# Side-chain choices in a nanobody against a bacterial phosphatase-domain protein

The target is a protein from Eubacteriales that contains a tyrosine-specific protein phosphatase domain.

Target sequence: MPPIFASCRNTRPLLPDSWRFVRSDVPTAVSEEERRWMLERGLRTVVDLRQPQERRQKPCPLEEDARFVYRCMPVTGGSAVPACPQEVPLSYLRMADAQMERILDTIWNAEGGVLFFCSAGKDRTGVVSALLLRRAGRSREEILRDYMQSAENLREMLEAYARRTGADIRVITPQPEYMETFLDAAAGFPV

Starting nanobody (VHH) sequence: QVQLVESGGGLVQPGGSLRLSCAASGRIKSSVLMNWVRQPPGKGLEWVSGIFWRLNLTVYADSVEGRFTIIRDNDKKMVYLQMTSLKTEDTAVYYCAKDNDKYGMSVESVDSEGQGTQVTVSS

The predicted pose of the binder on its target:
Amino acid sequence: MPPIFASCRNTRPLLPDSWRFVRSDVPTAVSEEERRWMLERGLRTVVDLRQPQERRQKPCPLEEDARFVYRCMPVTGGSAVPACPQEVPLSYLRMADAQMERILDTIWNAEGGVLFFCSAGKDRTGVVSALLLRRAGRSREEILRDYMQSAENLREMLEAYARRTGADIRVITPQPEYMETFLDAAAGFPV
Amino acid sequence: QVQLVESGGGLVQPGGSLRLSCAASGRIKSSVLMNWVRQPPGKGLEWVSGIFWRLNLTVYADSVEGRFTIIRDNDKKMVYLQMTSLKTEDTAVYYCAKDNDKYGMSVESVDSEGQGTQVTVSS
Repeated sequence: MPPIFASCRNTRPLLPDSWRFVRSDVPTAVSEEERRWMLERGLRTVVDLRQPQERRQKPCPLEEDARFVYRCMPVTGGSAVPACPQEVPLSYLRMADAQMERILDTIWNAEGGVLFFCSAGKDRTGVVSALLLRRAGRSREEILRDYMQSAENLREMLEAYARRTGADIRVITPQPEYMETFLDAAAGFPV
Repeated sequence: QVQLVESGGGLVQPGGSLRLSCAASGRIKSSVLMNWVRQPPGKGLEWVSGIFWRLNLTVYADSVEGRFTIIRDNDKKMVYLQMTSLKTEDTAVYYCAKDNDKYGMSVESVDSEGQGTQVTVSS
């Protein structure tokens, strides 16, 4: 299946046969054909999970398109880069705050479909996606399968990033145990 | 601002037990990791244990896992460190510290405001 956005590697719907929740990496170029495709499917709300500095460095052109409702809702918490694999779930749990509740409610209650993303669409977007899927009653196995798709979709980019920066590939690549630990520890979130 | 006050330290023999208390004031968010850190004599701070305020995860340094238990009481705004099988190496001033995103499972505290509580493990 061709990618939904030519500028993205990690775009996909969360639910079978539905465009209600579409997760992504940041779309840095969106053609008129791609925009029309979104509008025809009612995918009119855009939730940008990134901090203001990230938006300035890597703008999403949908922010300037009045046909879309663009909401800047930065994920808070989890901003420190984990030092080791064991710290990745701690980073995710730090995101489980009042702002995350607002993000989930905004996406859940939006009219029509929502496109939401962070930079790579793996961590902040992955936590939001897991919590939306859980709210929708999807199984743990389905949540883990969705989370792990980012590892495959981003493999080349993450490997290149690790070579360039020296980052630990295990820390930056989705692993099942990161999400399993998060789901177990956050079972009562949101209250 | 959250204020943290430690208590419960003392002198104990090796193999003994002791329970430290940390009283918190102010509002504590669900995603806050509450930590115990310690400073052994003549050494820097080292991270001991952490617990999320309303989430179900506790974490321990390798040196204390299996011997120490971190506990929270949300109603009383208390965090405890139950220490058992104490060793002379556990001798330190113990501090309670809240999450500042730098902690992870290693120490770089910037807001340890309390006096700490002395634990001495000695024959």

The site on the target combines helical residues (Glu87, Leu90, Ser91, Leu93, Arg94, Ala98, Ala185 and Ala186) with loop residues (Ser79 to Pro82, Ala96, Asp97 and Phe189). Numbering runs sequentially along each chain and follows no antibody scheme. All structures and effects on binding come from computer modelling, not from measurement.

Each mutation is made in the binder, and each mutant is built on and compared with the best design so far, called the current lead.

## The surface facing target Leu90 and Leu93

With Val59→Ala, the modelled interface deteriorates. Binder Val59 only grazes target Leu90, yet the alanine mutant cannot be placed reliably on the target. So marginal a contact does not readily explain the loss.

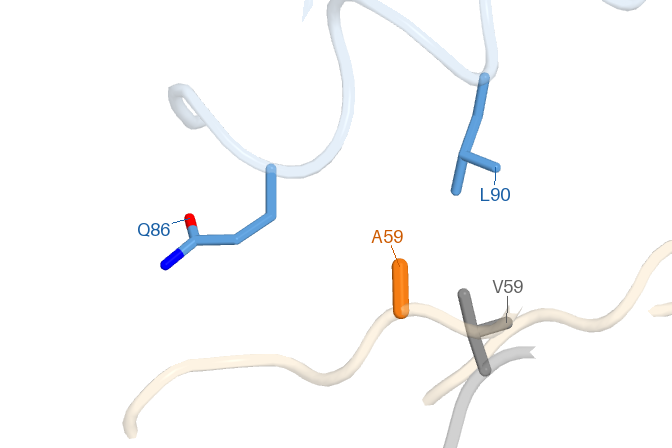
Val59→Ala near target Gln86 and Leu90, with the old side chain in gray, the new one in orange and target residues in blue. Each close-up shows one of several predicted models, with close polar atoms joined by dashes; the description keeps to bonds found in a majority of the models.

Phe52→Trp also makes the modelled interface deteriorate. Binder Phe52 rests against target Leu90, Leu93 and Arg94, whose aliphatic carbons offer a suitable bed for an aromatic ring. The tryptophan mutant has no dependable docking position, perhaps because its larger ring system fits this space poorly.

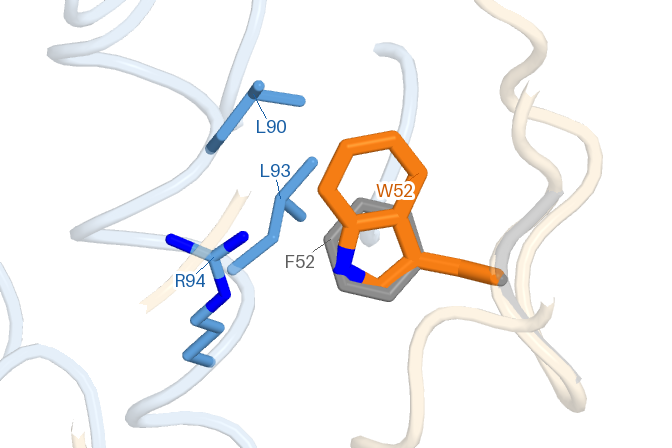
Phe52→Trp, superimposed on the earlier design's pose, with target Leu90, Leu93 and Arg94.

The modelled interface likewise deteriorates with Phe52→Ile, and the binder's placement is again uncertain. Isoleucine is hydrophobic, but shorter than phenylalanine and branched near the backbone. Together, these mutants suggest that the position depends on shape as well as hydrophobicity. The starting design remains the current lead.

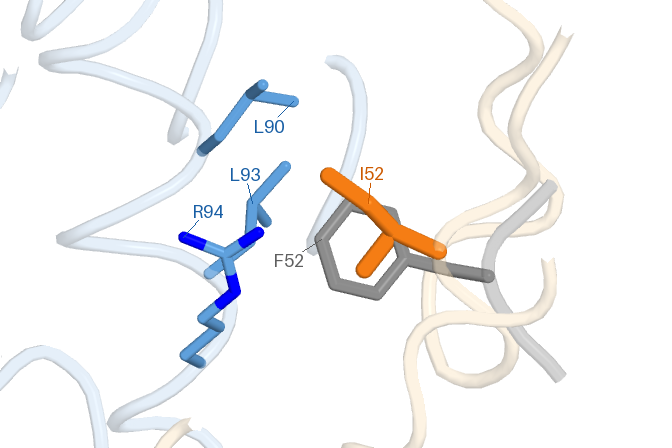
Phe52→Ile, overlaid on the earlier design's pose, beside target Leu90, Leu93 and Arg94.

## The edge at target Asp97

On Lys29→Glu, the modelled interface improves, and this mutant becomes the current lead. The lysine has no lasting contact with the target, whereas the glutamate lies against target Asp97 and hydrogen-bonds to the backbone of target Ala98. Charge alone would argue against bringing two carboxylates together. A backbone amide is a good partner for a carboxylate, however, and that bond plausibly outweighs the repulsion.

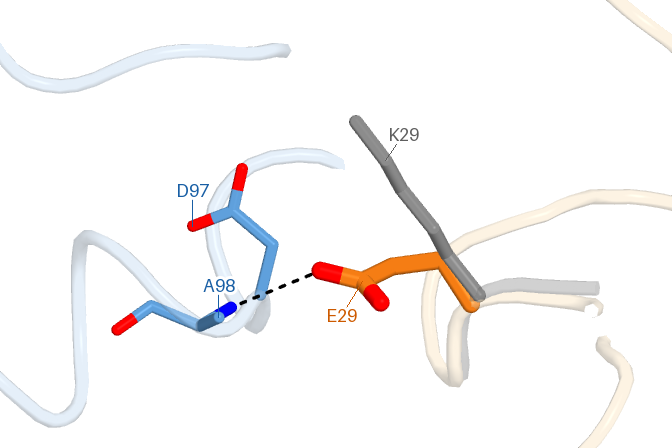
Lys29→Glu beside target Asp97 and Ala98.

Glu29→Asn causes the modelled interface to deteriorate sharply. The contacts with target Asp97 and Ala98 give way to a complex with no trustworthy arrangement. Asparagine removes the like-charge pairing, but it is also shorter and a weaker hydrogen-bond acceptor, so it may be unable to hold the target backbone. Binder Glu29 stays.

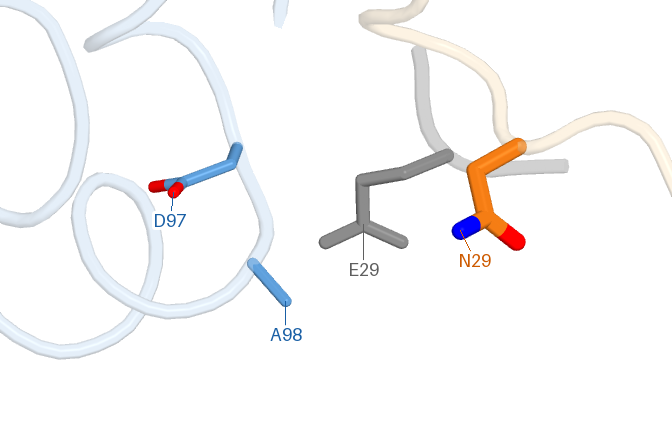
Glu29→Asn with target Asp97 and Ala98.

## Around target Arg94 and the neighbouring loops

With Asp101→His, the modelled interface deteriorates. In the current lead, binder Asp101 sits against target Gly77 and Gly78, and hydrogen-bonds to the target backbone at Gly78 and Ser79 and to that serine's side chain. Histidine retains only the contact with target Gly77, apparently giving up a polar network without replacing it.

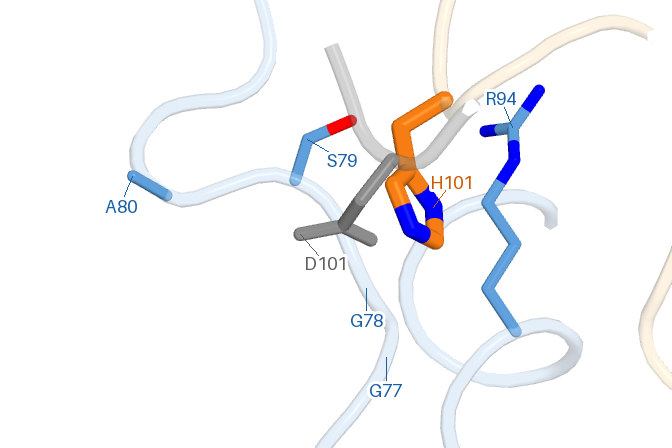
Asp101→His among target Gly77, Gly78, Ser79, Ala80 and Arg94.

When Asp101→Gly and Gly104→Phe are made together, the modelled interface improves greatly, and both are carried forward. Binder Gly101 abandons the aspartate's network and forms a hydrogen bond from its own backbone to target Arg94. Binder Gly104 only brushes target Leu90 and Arg94, but the phenylalanine settles among target Ala80, Pro82, Glu87, Leu90, Ser91 and Arg94.

Burying a ring between loop and helix is a plausible source of the gain, and the flexible glycine may help the binder's loop accommodate it. Because the mutations arrive together, their shares cannot be separated.

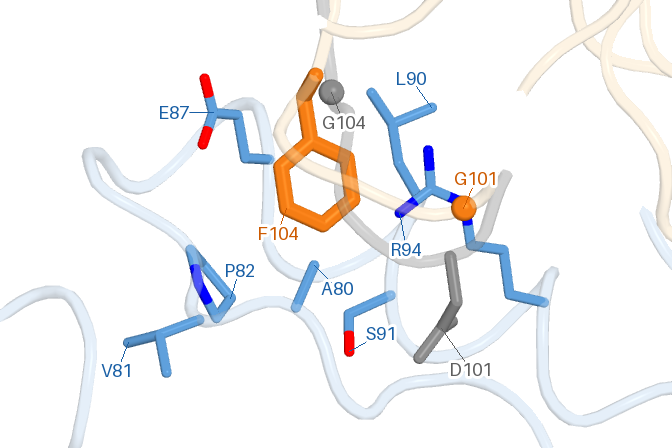
Gly104→Phe and Asp101→Gly with target Ala80, Val81, Pro82, Glu87, Leu90, Ser91 and Arg94.

A large deterioration of the modelled interface follows Ser31→Asp. The serine leans on target Arg94, while the aspartate lies against target Asp97 instead. Unlike binder Glu29 when it was introduced, this carboxylate gains no hydrogen bond to offset the like charge, so repulsion and added bulk are both likely costs.

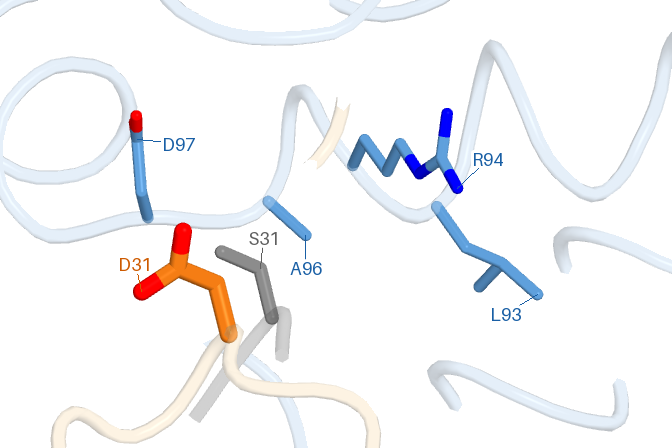
Ser31→Asp near target Leu93, Arg94, Ala96 and Asp97.

Phe104→Lys makes the modelled interface deteriorate severely. Of the ring's broad set of contacts, only that with target Glu87 survives, and no salt bridge appears despite the opposite charges. Binder Tyr103 also trades its backbone hydrogen bond to target Arg94 for simple packing. A flexible, charged chain seems a poor filling for this pocket.

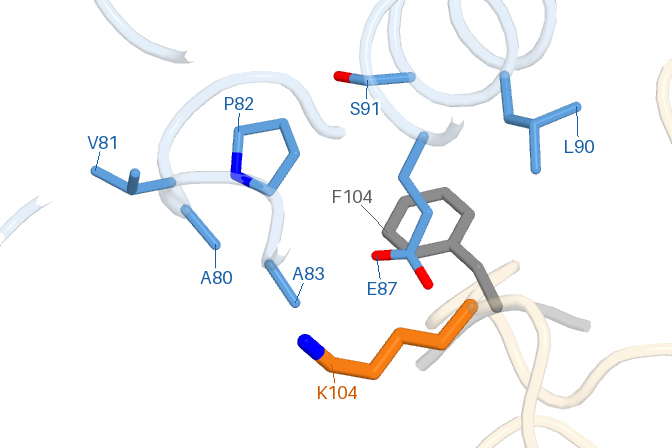
Phe104→Lys with target Ala80 to Ala83, Glu87, Leu90 and Ser91.

For Met105→His, the modelled interface again deteriorates greatly. Methionine stretches along target Gln86, Glu87 and Leu90, whereas histidine finds no persistent partner. Binder Phe104 also loses touch with target Pro82, which suggests that the pliable, nonpolar methionine both covers the helix and helps seat its neighbour.

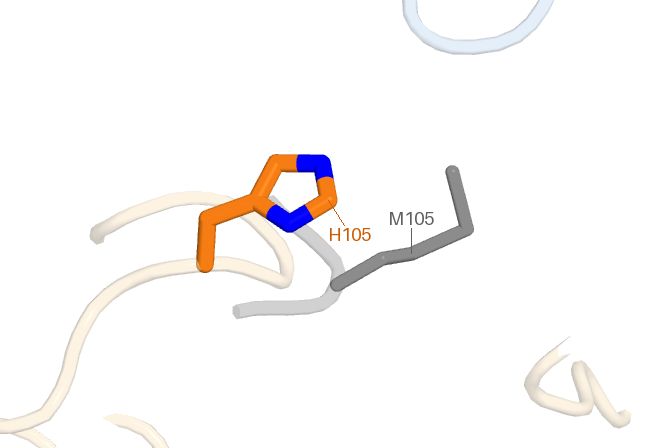
Met105→His, with the old binder superimposed on the new pose and no target residue near enough to draw.

## The patch around target Ala96 and Phe189

The modelled interface improves with Ser31→Gly, which joins the current lead. The serine's contact with target Arg94 is replaced by a hydrogen bond between the backbones of binder Gly31 and target Ala96. Binder Ser30 now meets target Phe189, and binder Glu29 recovers its bond to the target Ala98 backbone, absent in the preceding lead, although binder Met105 leaves target Gln86. Removing the side chain probably lets this loop approach more closely or bend more freely.

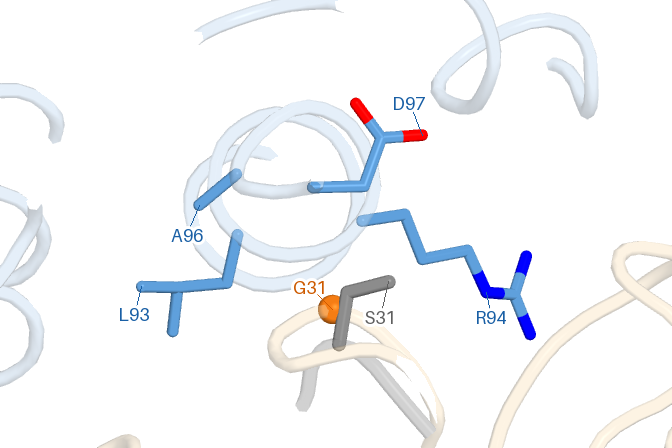
Ser31→Gly near target Leu93, Arg94, Ala96 and Asp97.

With Leu55→Ala, the modelled interface deteriorates markedly. Leucine spans a hydrophobic patch formed by target Leu93, Ala96, Ala186 and Phe189, while alanine touches only target Ala185. Binder Glu29, Ser30 and Gly31 also lose their newly made contacts. The leucine thus appears to anchor the region, and extra packing by binder Phe52 and Met105 does not make up for it.

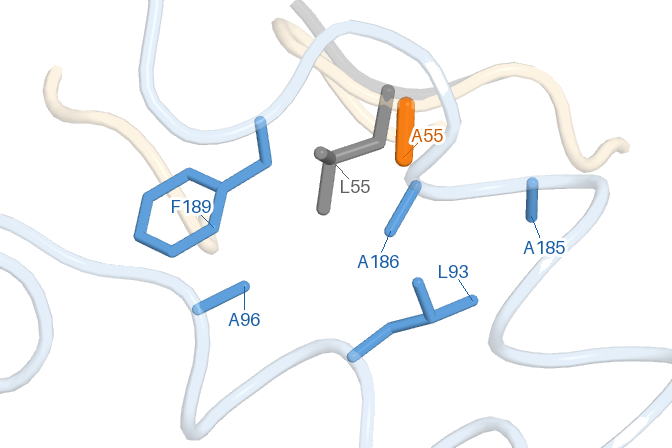
Leu55→Ala facing target Leu93, Ala96, Ala185, Ala186 and Phe189.

Combining Leu55→Gln with Gly101→Ala makes the modelled interface deteriorate steeply, leaving no reliable docked structure. Glutamine brings a polar amide to the position facing the hydrophobic patch, and alanine may restrict the binder backbone that bonds to target Arg94. Either mutation, or both, could be responsible.

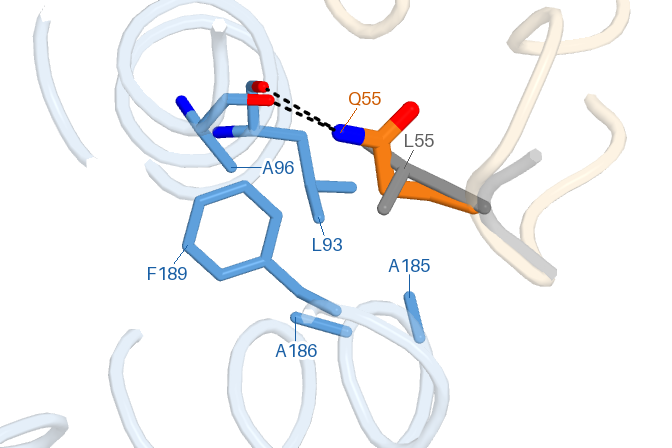
Leu55→Gln with target Leu93, Ala96, Ala185, Ala186 and Phe189.

In the mutant carrying Ser30→Met and Leu55→Trp, the modelled interface deteriorates greatly. Tryptophan keeps the leucine's partners and adds target Ala185, but methionine loses the serine's contact with target Phe189. Hydrogen bonds from binder Glu29, Gly31 and Asn56 to the target backbone also disappear. Added bulk may hold the main chains apart, though neither mutation can be singled out.

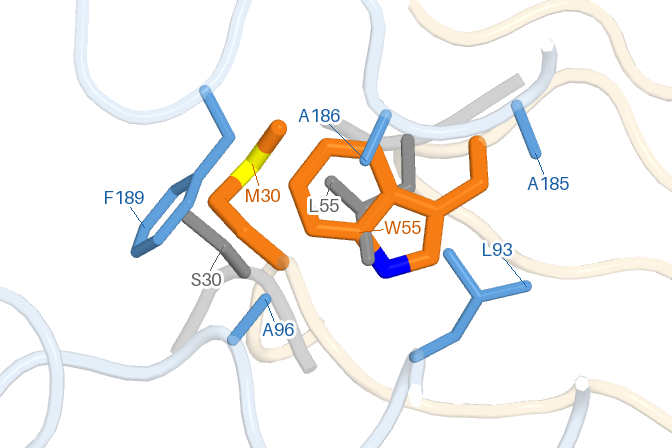
Leu55→Trp and Ser30→Met beside target Leu93, Ala96, Ala185, Ala186 and Phe189.

Gly31→Trp brings a severe deterioration of the modelled interface. The backbone bond to target Ala96 vanishes, and the indole makes no stable contact in return. Binder Glu29 loses its bond to target Ala98, and binder Ser30 parts from target Phe189. Since glycine outperforms serine, aspartate and tryptophan here, the close fit probably leaves little room for a side chain.

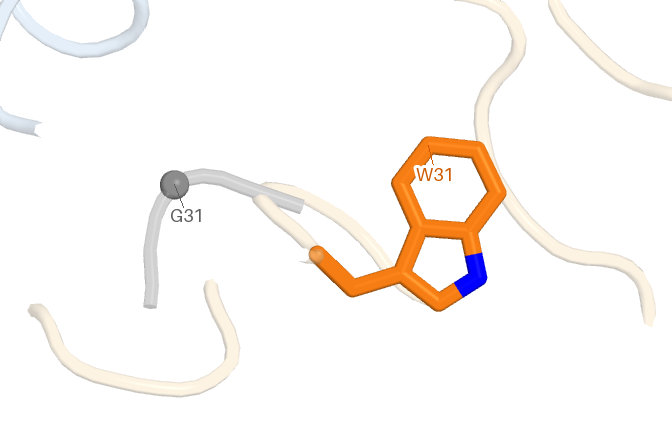
Gly31→Trp, with the old binder overlaid on the new pose and no target residue within drawing distance.

## Along the target helices

The modelled interface deteriorates sharply with Leu57→Val. Valine preserves the contact with target Leu93 and even adds target Ala185, so the local contacts do not explain the result. The losses lie elsewhere: binder Glu29 no longer bonds to target Ala98, binder Ser30 leaves target Phe189, and binder Leu55 leaves target Ala96. The shorter, β-branched side chain may shift how the binder sits.

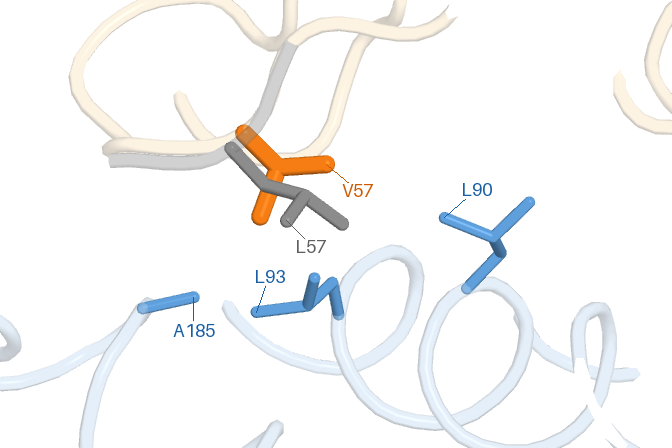
Leu57→Val near target Leu90, Leu93 and Ala185.

With Phe104→Leu, the modelled interface deteriorates greatly. Leucine retains most of the ring's partners but misses target Pro82. Farther away, binder Gly31 and Leu55 release target Ala96, while binder Ser30 leaves target Phe189 to bond to that alanine's backbone. Taken with the lysine mutant, this suggests that the ring's size and flat shape matter, and that hydrophobicity alone is insufficient.

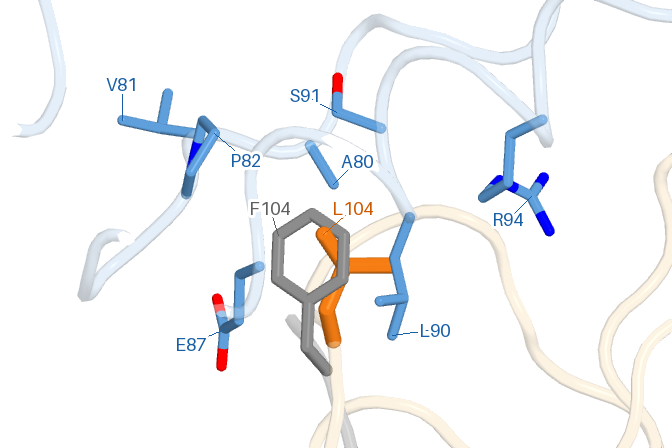
Phe104→Leu among target Ala80, Val81, Pro82, Glu87, Leu90, Ser91 and Arg94.

Asn56→Phe leaves the modelled interface essentially unchanged, and the current lead keeps its asparagine. Both residues rest on target Ala185 and form the same backbone-to-backbone hydrogen bond with it, which may explain the tolerance. Binder Glu29, Ser30 and Gly31 lose their respective links to target Ala98, Phe189 and Ala96, while binder Ser30 gains a bond to the target Ala96 backbone. That rearrangement has little net cost here, so similar losses may not fully explain the earlier deteriorations.

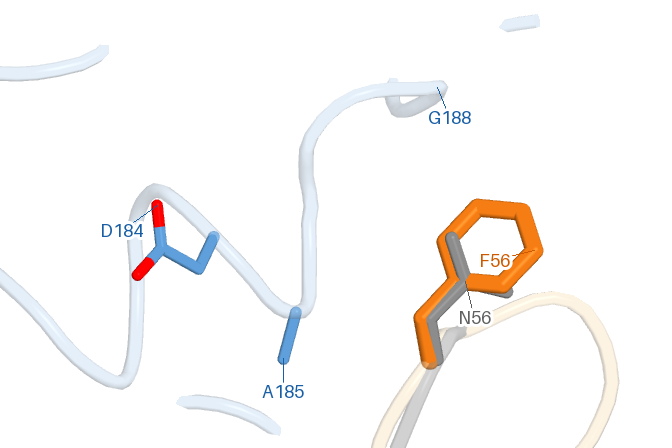
Asn56→Phe beside target Asp184, Ala185 and Gly188.

## The interface as a whole

The best design in the series carries Lys29→Glu, Ser31→Gly, Asp101→Gly and Gly104→Phe. Its modelled interface is greatly improved over the start and is predicted with confidence.

Final nanobody sequence: QVQLVESGGGLVQPGGSLRLSCAASGRIESGVLMNWVRQPPGKGLEWVSGIFWRLNLTVYADSVEGRFTIIRDNDKKMVYLQMTSLKTEDTAVYYCAKDNGKYFMSVESVDSEGQGTQVTVSS

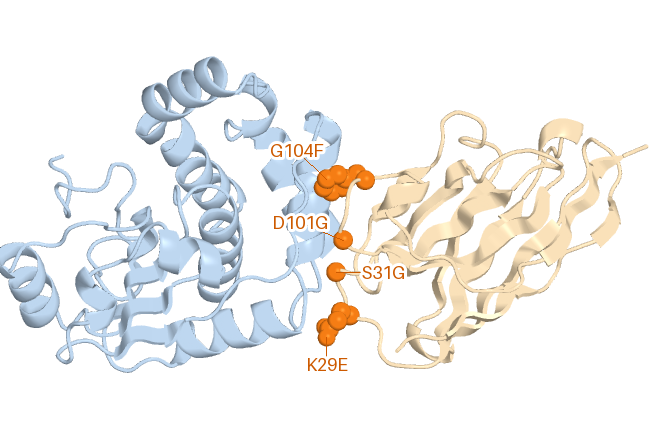
The whole final complex, with the target in pale blue, the binder in pale orange and side chains that differ from the start as orange spheres.

The predictions favor a binder with closely fitted hydrophobic side chains. Binder Phe104 fills the pocket between the target's Ala80 to Pro82 loop and the adjacent helix, and binder Leu55 covers the patch around target Leu93 and Phe189. Binder Phe52, Leu57 and Met105 together cover target Leu90 and Leu93, and valine is preferred to alanine at binder position 59.

Around this core, the models favor hydrogen bonds involving the main chain. Binder Glu29 reaches target Ala98, binder Gly31 pairs with target Ala96, and binder position 56 pairs with target Ala185 as either asparagine or phenylalanine. Target Arg94 is held by a salt bridge from binder Asp99 and by the backbones of binder Gly101 and Tyr103, although that glycine is assessed only alongside binder Phe104.

In the binder, the predictions disfavor bulk or negative charge at position 31, asparagine or lysine at 29, lysine at 104, histidine at 105 and truncation at 55. They also warn against seemingly conservative hydrophobic swaps at 52, 57 and 104, where this target appears to select for shape.